# Designing a nanobody against an acyl carrier protein

The target was an acyl carrier protein from Actinomycetes: MSSTYDRLVTLLAEGFGIEPEEVQPETTFADLDLDSLALVELTLAAQEEFGISLGDEDLHATNSMAQTVDVLESKTVAL

The starting nanobody, numbered sequentially rather than by an antibody scheme: EVQLVESGGGLVQPGGSLTLSCAASGFTVGDYTSAWYRQAPGKKRELVAGIGRYGSLEYMDSVKGRFTISRDNAKNSVYLQMNSLRAEDTAVYYCATLIDVEVGGRPRFKRLWGQGTLVTVSS

The two are predicted to dock like this:
């Protein structure tokens, strides 16, 4: 696994039962019916997977997968 | 072999402009997140601007409205347009690209760094 997008899709599949075929770069978390508790859980999983620190507002329901990838990588760049 | 090479630094008066270039070789720069950092003498290296692999832009507060990061995939390059330069912008500017690597079977990021280009803003 060599890309942030693929790793994010894997987290969604393994942790939240979302099939990879449901996800495209333009798909938002709201499109996947993820509620606020699910986003908190995803945030924690992403922190561990990517070795980064995320705040409460870094993953938003209205963010697409592409936007989320850029957020995750921006936190890595800031380190 | 992968490389980033910065160019475009120099001496400029306050209020002037410069364009920094970061040419990538050995990989496609547009596939990755890139950023410009700067380091003034005696200070820590700080993030100036970033451009995500999907095109999102970020800037440090002190350069917002003055600096613009961009990417030209045909030239395999990242740019920093610096306008309204101030003395406090004096620093060595570094380009970095965040590449994916595998360490112990796990995906990790590695920053590929250029050698830097000096920008001096002085009367």
């Amino acid at each position: 696994m060599s890309s942030t997008y693929d790793r994010l899709v894997t987290l969604l599949a393994e942790g939240f039962g979302i099939e990879p075929e449901e996800v495209q770069p333009e798909t938002t978390f709201a499109d996947l019916d993820l509620d606020s508790l699910a986003l908190v859980e995803l945030t924690l999983a992403a922190q561990e997977e990517f070795g980064i620190s995320l705040g409460d507002e870094d993953l938003h329901a209205t963010n697409s997968m592409a936007q989320t990838v850029d957020v995750l990588e921006s936190k890595t760049v800031a380190l | 072999e992968v490389q980033l090479v910065e160019s475009g630094g120099g001496l400029v008066q306050p209020g002037g402009s410069l364009t920094l270039s970061c040419a990538a070789s050995g990989f496609t720069v547009g596939d990755y997140t890139s950023a410009w950092y700067r380091q003034a003498p005696g200070k820590k290296r700080e993030l100036v601007a970033g451009i995500g692999r999907y095109g999102s832009l970020e800037y440090m507060d002190s350069v917002k409205g003055r600096f613009t990061i961009s990417r030209d995939n045909a030239k395999n390059s990242v740019y920093l347009q610096m306008n309204s330069l101030r003395a406090e912008d004096t620093a060595v500017y570094y380009c970095a690209t965040l590449i994916d690597v595998e360490v112990g079977g796990r995906p990790r990021f590695k920053r590929l760094w250029g050698q830097g280009t000096l920008v001096t803003v002085s009367s």

All structures were computer models, and the effects on binding were predicted from them rather than measured.

## 1. Thr33→Leu

Thr33→Leu, in the binder's CDR1, was predicted to impair binding. Threonine had rested against the target's Glu73 and hydrogen-bonded to it. Leucine has no hydroxyl for that bond, a plausible cause, although the mutant could not be placed reliably. The starting design remained the current lead.

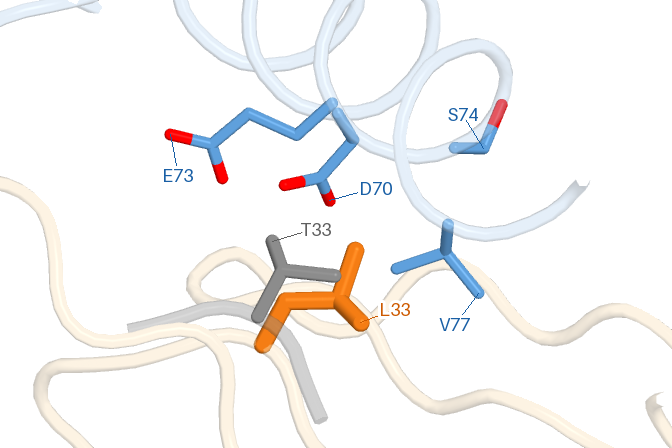
Thr33→Leu is shown with the old side chain in gray, the new one in orange, and target residues Asp70, Glu73, Ser74 and Val77 in blue. The close-ups each come from a single predicted structure, whose polar contacts are dashed; the text goes by what most predictions agree on, which may be fewer bonds.

## 2. Gly52→His/Arg111→Ile

Predicted binding was reduced by Gly52→His/Arg111→Ile, in CDR2 and CDR3 respectively. Gly52 had grazed the target's Asp70, while Arg111 had hydrogen-bonded to the target backbone at Thr76 and Val77. No dependable model of the complex emerged, and neither mutation could be blamed individually.

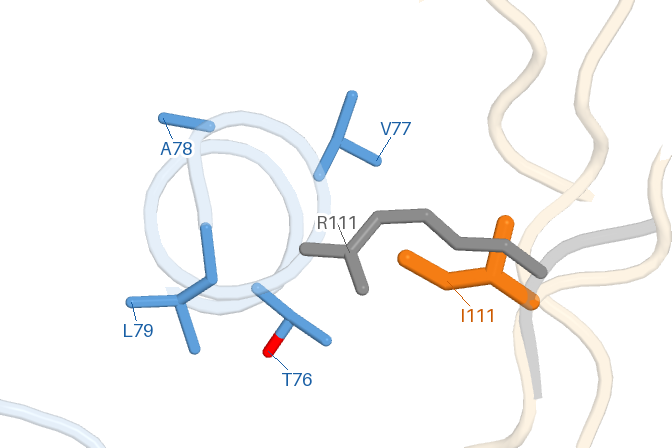
Arg111→Ile is shown beside target residues Thr76, Val77, Ala78 and Leu79.

## 3. Arg108→Gly

The CDR3 mutation Arg108→Gly was computed to be favorable, and this candidate became the current lead. Neither residue made lasting contact with the target, and the binder's Thr33 lost its packing against target Glu73, so these contacts did not explain the gain.

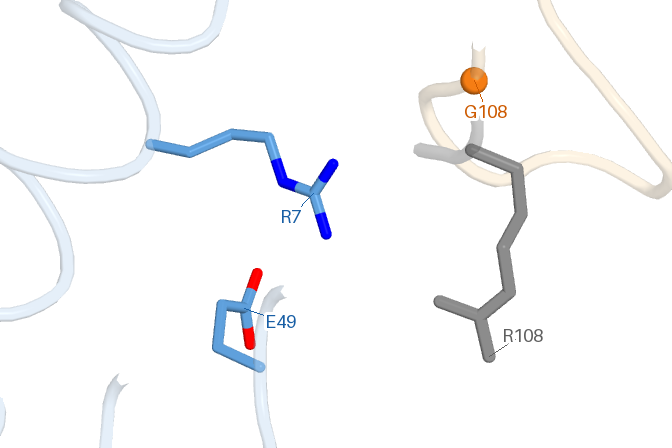
Arg108→Gly appears with target residues Arg7 and Glu49.

## 4. Arg53→His

Arg53→His, in CDR2, gave a far poorer predicted binder. Arginine had lain against Val69 and Glu73 on a target helix, forming a salt bridge with the glutamate. Histidine kept the backbone hydrogen bond to target Asp70 but leaned on Met1 instead. Being shorter and mostly uncharged, it probably could not replace arginine along this acidic surface.

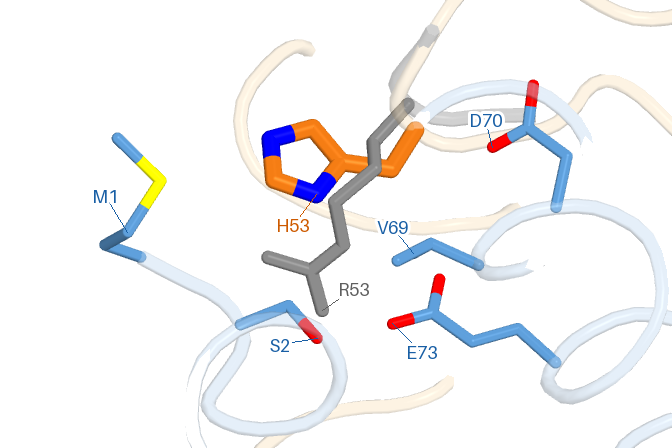
Arg53→His is drawn with target residues Met1, Val69, Asp70 and Glu73.

## 5. Phe109→Thr

Phe109→Thr, in CDR3, was predicted to strengthen binding and was carried forward. The phenyl ring had pressed against target Glu73, whereas threonine only brushed Ser3, Thr4, Arg7 and Glu73. Meanwhile, the binder's Thr33 and Leu98 settled against Glu73, and its Asp100 left that like charge and gained a hydrogen bond to the target's Ser3 backbone. Removing the ring may have let these other residues fit better.

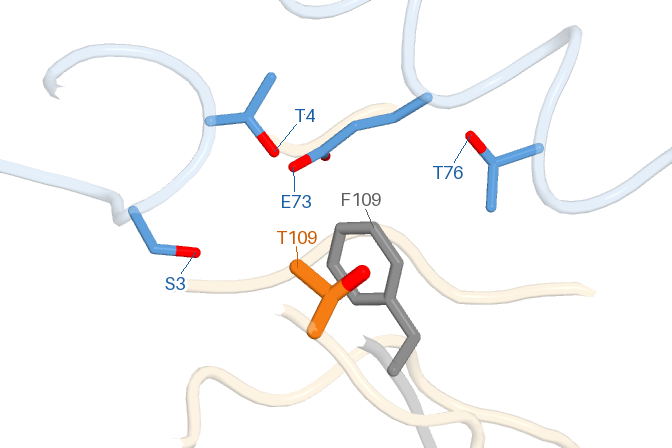
Phe109→Thr is shown among target residues Ser3, Thr4, Glu73 and Thr76.

## 6. Leu98→Ser

Predicted binding was sharply reduced by Leu98→Ser in CDR3. Leucine had covered Glu73, Thr76 and Val77 on the target helix. A small, polar serine would likely leave that patch exposed, though the mutant's position on the target was uncertain.

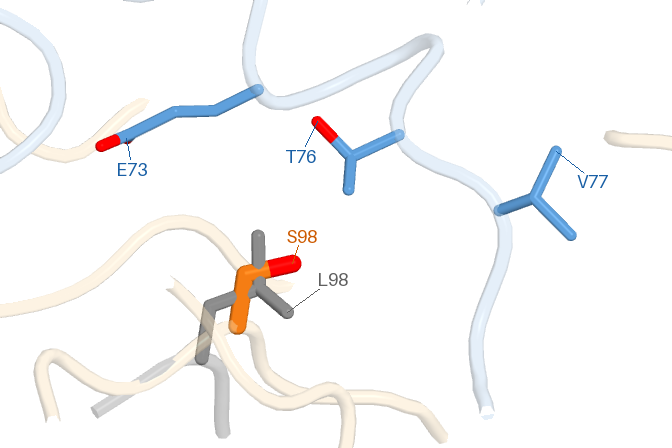
Leu98→Ser appears beside target residues Glu73, Thr76 and Val77.

## 7. Pro107→Thr

Pro107→Thr, also in CDR3, was computed to be unfavorable. Proline had nestled against the target's Ser3 and Arg7, while threonine only skimmed Ser3. That serine also lost its packing with binder Asp100 and its hydrogen bond to the backbone of binder Gly108. Proline's rigid ring may have held the loop in a shape that supported these contacts.

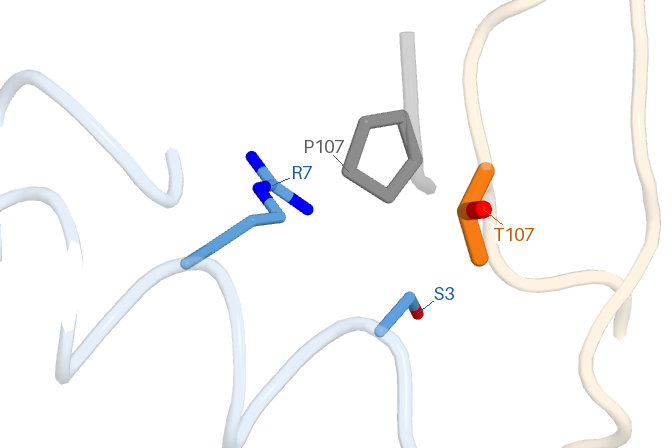
Pro107→Thr is drawn with target residues Ser3 and Arg7.

## 8. Gly52→Asn

In CDR2, Gly52→Asn was predicted to weaken binding greatly. Glycine had made only glancing contact with target Asp70, and the asparagine variant found no reliable docking position. Together with the earlier histidine candidate, this suggested that the loop needed glycine's small size or backbone freedom.

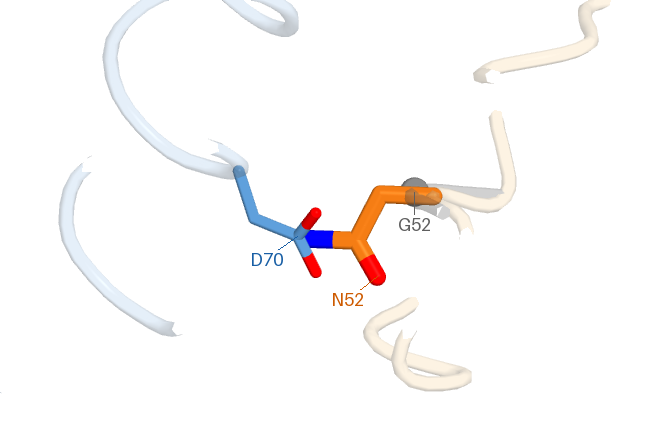
Gly52→Asn is laid onto the earlier design's pose, next to target Asp70.

## 9. Thr33→Ile

The CDR1 mutation Thr33→Ile produced a much poorer predicted binder. Isoleucine reached the target's Glu73, Ser74 and Val77, but threonine's hydrogen bond to Glu73 was gone, as was the packing of binder Leu98 against that glutamate. Since leucine had also been unfavorable at position 33, the hydroxyl appeared to matter more than added nonpolar surface.

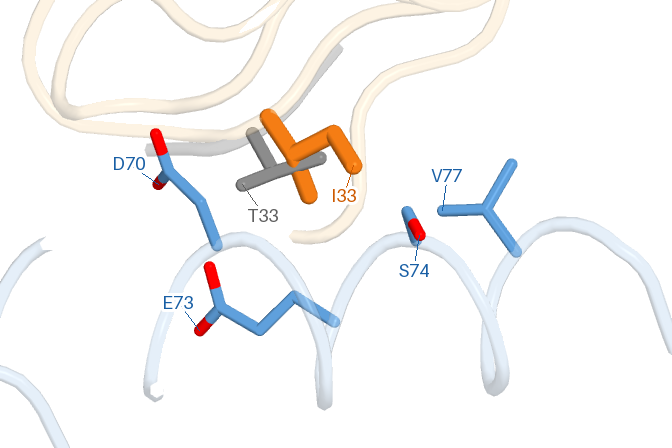
Thr33→Ile is shown with target residues Asp70, Glu73, Ser74 and Val77.

## 10. Glu58→Asp/Arg111→Leu

With Glu58→Asp/Arg111→Leu, in CDR2 and CDR3, predicted binding was improved, and both mutations joined the current lead. Glu58 had rested on target Ser74, and Arg111 had lain against target Val77 while hydrogen-bonding to the Thr76 backbone. The shorter replacements scarcely reached Ser74 and Val77, respectively. These lighter contacts did not account for the gain, and neither mutation was tested alone.

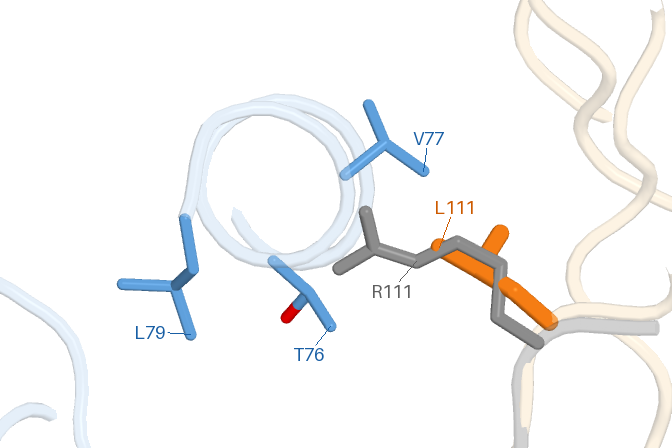
Arg111→Leu appears with target residues Thr76, Val77 and Leu79.

## 11. Asp100→Ile

Asp100→Ile, in CDR3, was computed to be highly unfavorable. Aspartate had sat against the target's Ser2 and Ser3 and hydrogen-bonded to the Ser3 backbone, despite the nearby negative charge of Glu73. Isoleucine offered only packing, against Met1 and Ser3. Binder Tyr37 and Pro107 also lost their packing with target Val77 and Arg7, respectively. Removing the repulsion apparently did not repay the loss of a polar anchor.

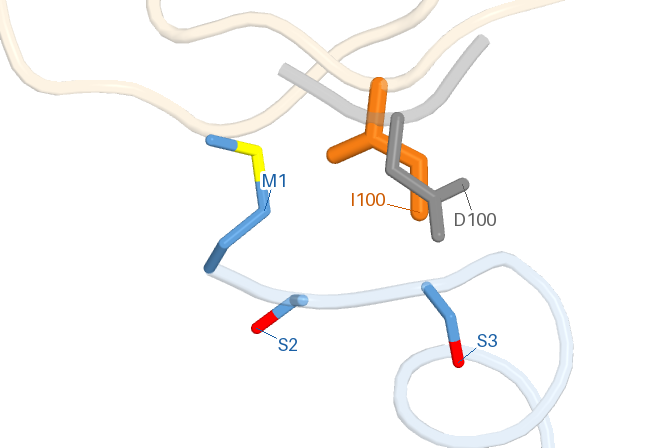
Asp100→Ile is drawn beside target residues Met1, Ser2 and Ser3.

## 12. Asp100→Tyr

At the same position, Asp100→Tyr was predicted to improve binding, making this candidate the current lead. Tyrosine gave up the Ser3 backbone bond but lay along the target's Ser2, Ser3 and Thr4 and hydrogen-bonded to Glu73. Binder Glu102 gained contact with target Met1, although binder Tyr37 and Arg53 lost some packing. The likely benefit was that a neutral hydrogen-bond donor now faced Glu73 in place of a like charge, with the ring covering the target's N-terminal segment.

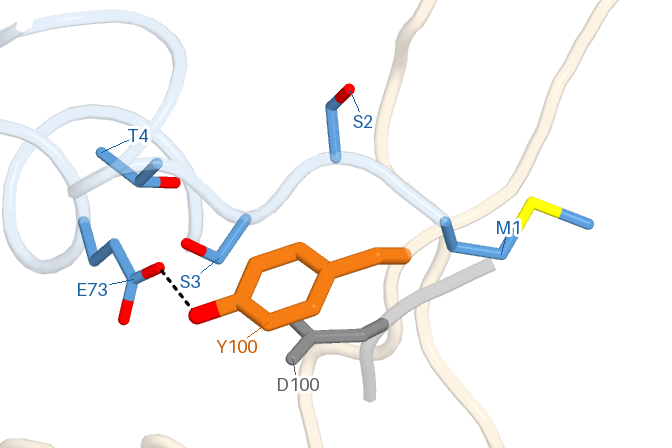
Asp100→Tyr is shown with target residues Met1 through Thr4 and Glu73.

## 13. Ser56→Thr

Predicted binding was essentially unchanged by Ser56→Thr in CDR2, so serine stayed. Both residues rested against target Asp70 and hydrogen-bonded to it through backbone and side chain. The extra methyl group seemed to add nothing.

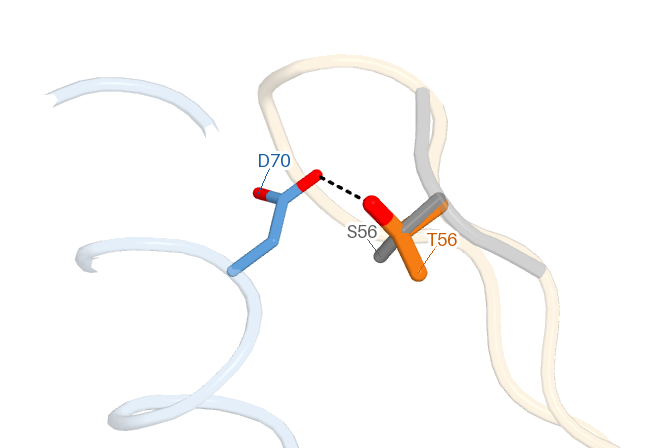
Ser56→Thr appears next to target Asp70.

## 14. Asp58→Thr

Asp58→Thr, in CDR2, was computed to be about neutral and was not adopted. Like aspartate, threonine only grazed target Ser74, while binder Pro107 picked up contact with target Ser2. A negative charge appeared unnecessary at this edge of the interface.

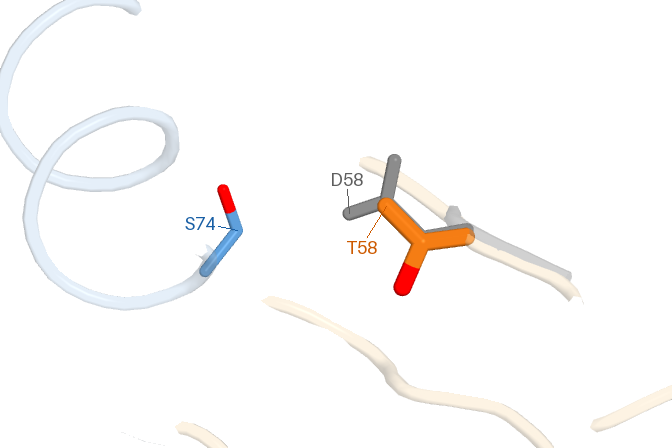
Asp58→Thr is drawn beside target Ser74.

## 15. Ser56→Gly

Ser56→Gly left predicted binding about the same, and the current lead stood. Glycine lost serine's side-chain hydrogen bond and packing with target Asp70 but kept the backbone bond. Serine, threonine and glycine all shared that bond, suggesting that the main chain did the useful work here.

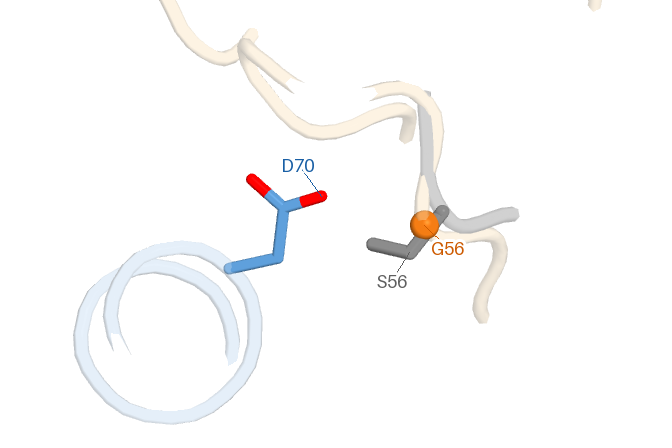
Ser56→Gly is shown with target Asp70.

## 16. Thr33→Ala/Tyr100→Ile

Thr33→Ala/Tyr100→Ile, spanning CDR1 and CDR3, was predicted to impair binding severely. Both original side chains had hydrogen-bonded to target Glu73, which neither replacement could do. That loss was a plausible cause, but the complex could not be modelled with confidence, and the two effects could not be separated.

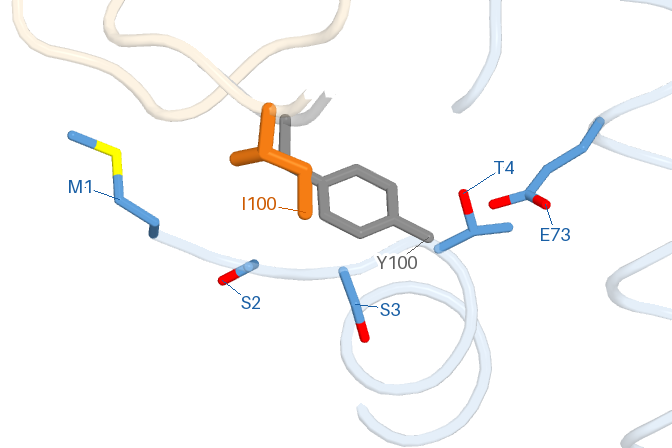
Tyr100→Ile appears with target residues Met1 through Thr4 and Glu73.

## 17. Gly108→Arg

Gly108→Arg, restoring the original CDR3 residue, gave a poorer predicted binder. Glycine had lightly touched target Arg7, whereas arginine put a positive charge close to it, and binder Tyr100 lost its packing against target Ser2. Charge repulsion was the likely penalty, and might also explain why removing this arginine had helped in candidate 3.

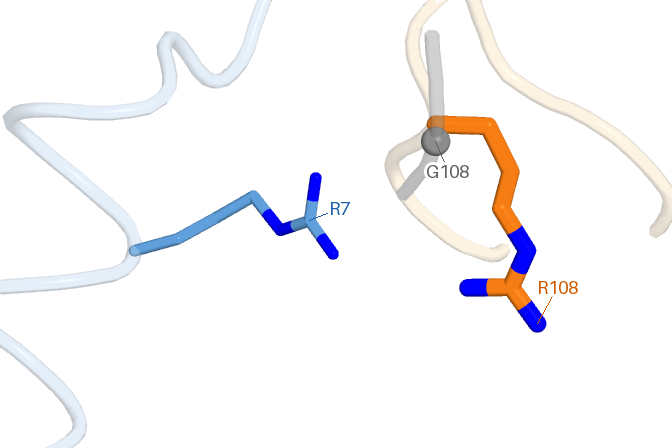
Gly108→Arg is drawn next to target Arg7.

## 18. Tyr100→Met

Predicted binding was greatly reduced by Tyr100→Met in CDR3. Methionine met the target's Met1 and Ser3 but lacked tyrosine's contacts with Ser2 and Thr4 and its hydrogen bond to Glu73. Binder Glu102 also lost its packing with Met1. As with isoleucine, nonpolar contact alone seemed insufficient.

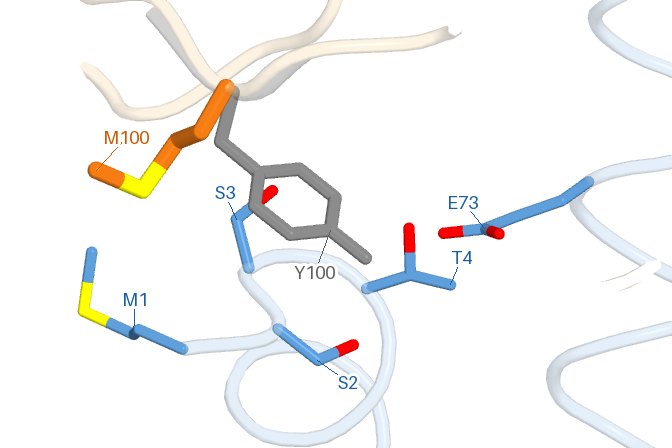
Tyr100→Met is shown among target residues Met1 through Thr4 and Glu73.

## 19. Tyr100→Arg

Tyr100→Arg was predicted to weaken binding substantially. Although its charge might have suited target Glu73, arginine instead lay against Ser3 and hydrogen-bonded to the Met1 backbone, giving up tyrosine's link to the glutamate. The partner and geometry of a hydrogen bond apparently mattered more here than complementary charge.

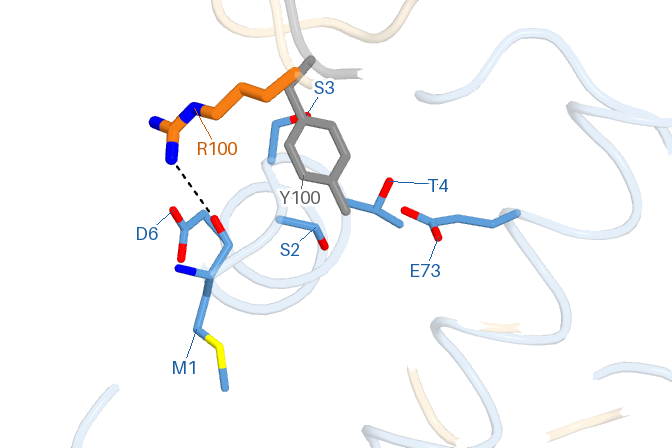
Tyr100→Arg appears with target residues Met1 through Thr4, Asp6 and Glu73.

## The final design

Candidate 12 was the best overall, carrying Glu58→Asp/Asp100→Tyr/Arg108→Gly/Phe109→Thr/Arg111→Leu. It was a far better predicted binder than the starting nanobody, and its interface was modelled with confidence.

Final sequence: EVQLVESGGGLVQPGGSLTLSCAASGFTVGDYTSAWYRQAPGKKRELVAGIGRYGSLDYMDSVKGRFTISRDNAKNSVYLQMNSLRAEDTAVYYCATLIYVEVGGRPGTKLLWGQGTLVTVSS

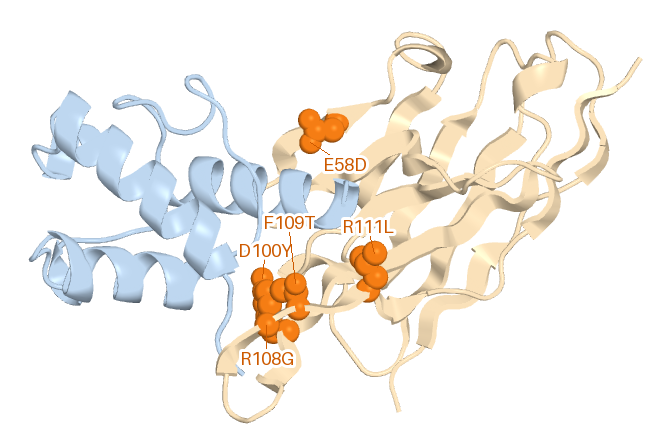
The whole final complex is shown with the target in pale blue, the binder in pale orange, and side chains that differ from the start as orange spheres.

## What this target wants from a binder

The predictions favored a binder that gripped the target's helical face from Ala66 to Ala78 and reached across to its N-terminus. Target Glu73 was well served by the hydroxyls of binder Thr33 and Tyr100, with the tyrosine ring also covering target Ser2 to Thr4. Beside them, the binder's Leu98 supplied hydrophobic bulk against target Glu73, Thr76 and Val77, and its rigid Pro107 rested on target Arg7.

Target Asp70 was held mainly by the backbone of binder residues 53 to 56. In that loop, the predictions favored glycine at 52 and arginine over histidine at 53, although arginine's salt bridge was absent from the final model. Positions 56 and 58 tolerated the small side chains tried. Binder Tyr54 and the framework residues Tyr37 and Leu47 also met the helical face, but were never varied.

The predictions disfavored nonpolar replacements for binder Thr33, a small polar residue at 98, and side chains at 100 that hydrogen-bonded to neither Glu73 nor the Ser3 backbone of the target. They also argued against a positive charge at 108, near target Arg7, and a bulky ring at 109. At those two positions, small residues that made little contact themselves gave the better predicted binder.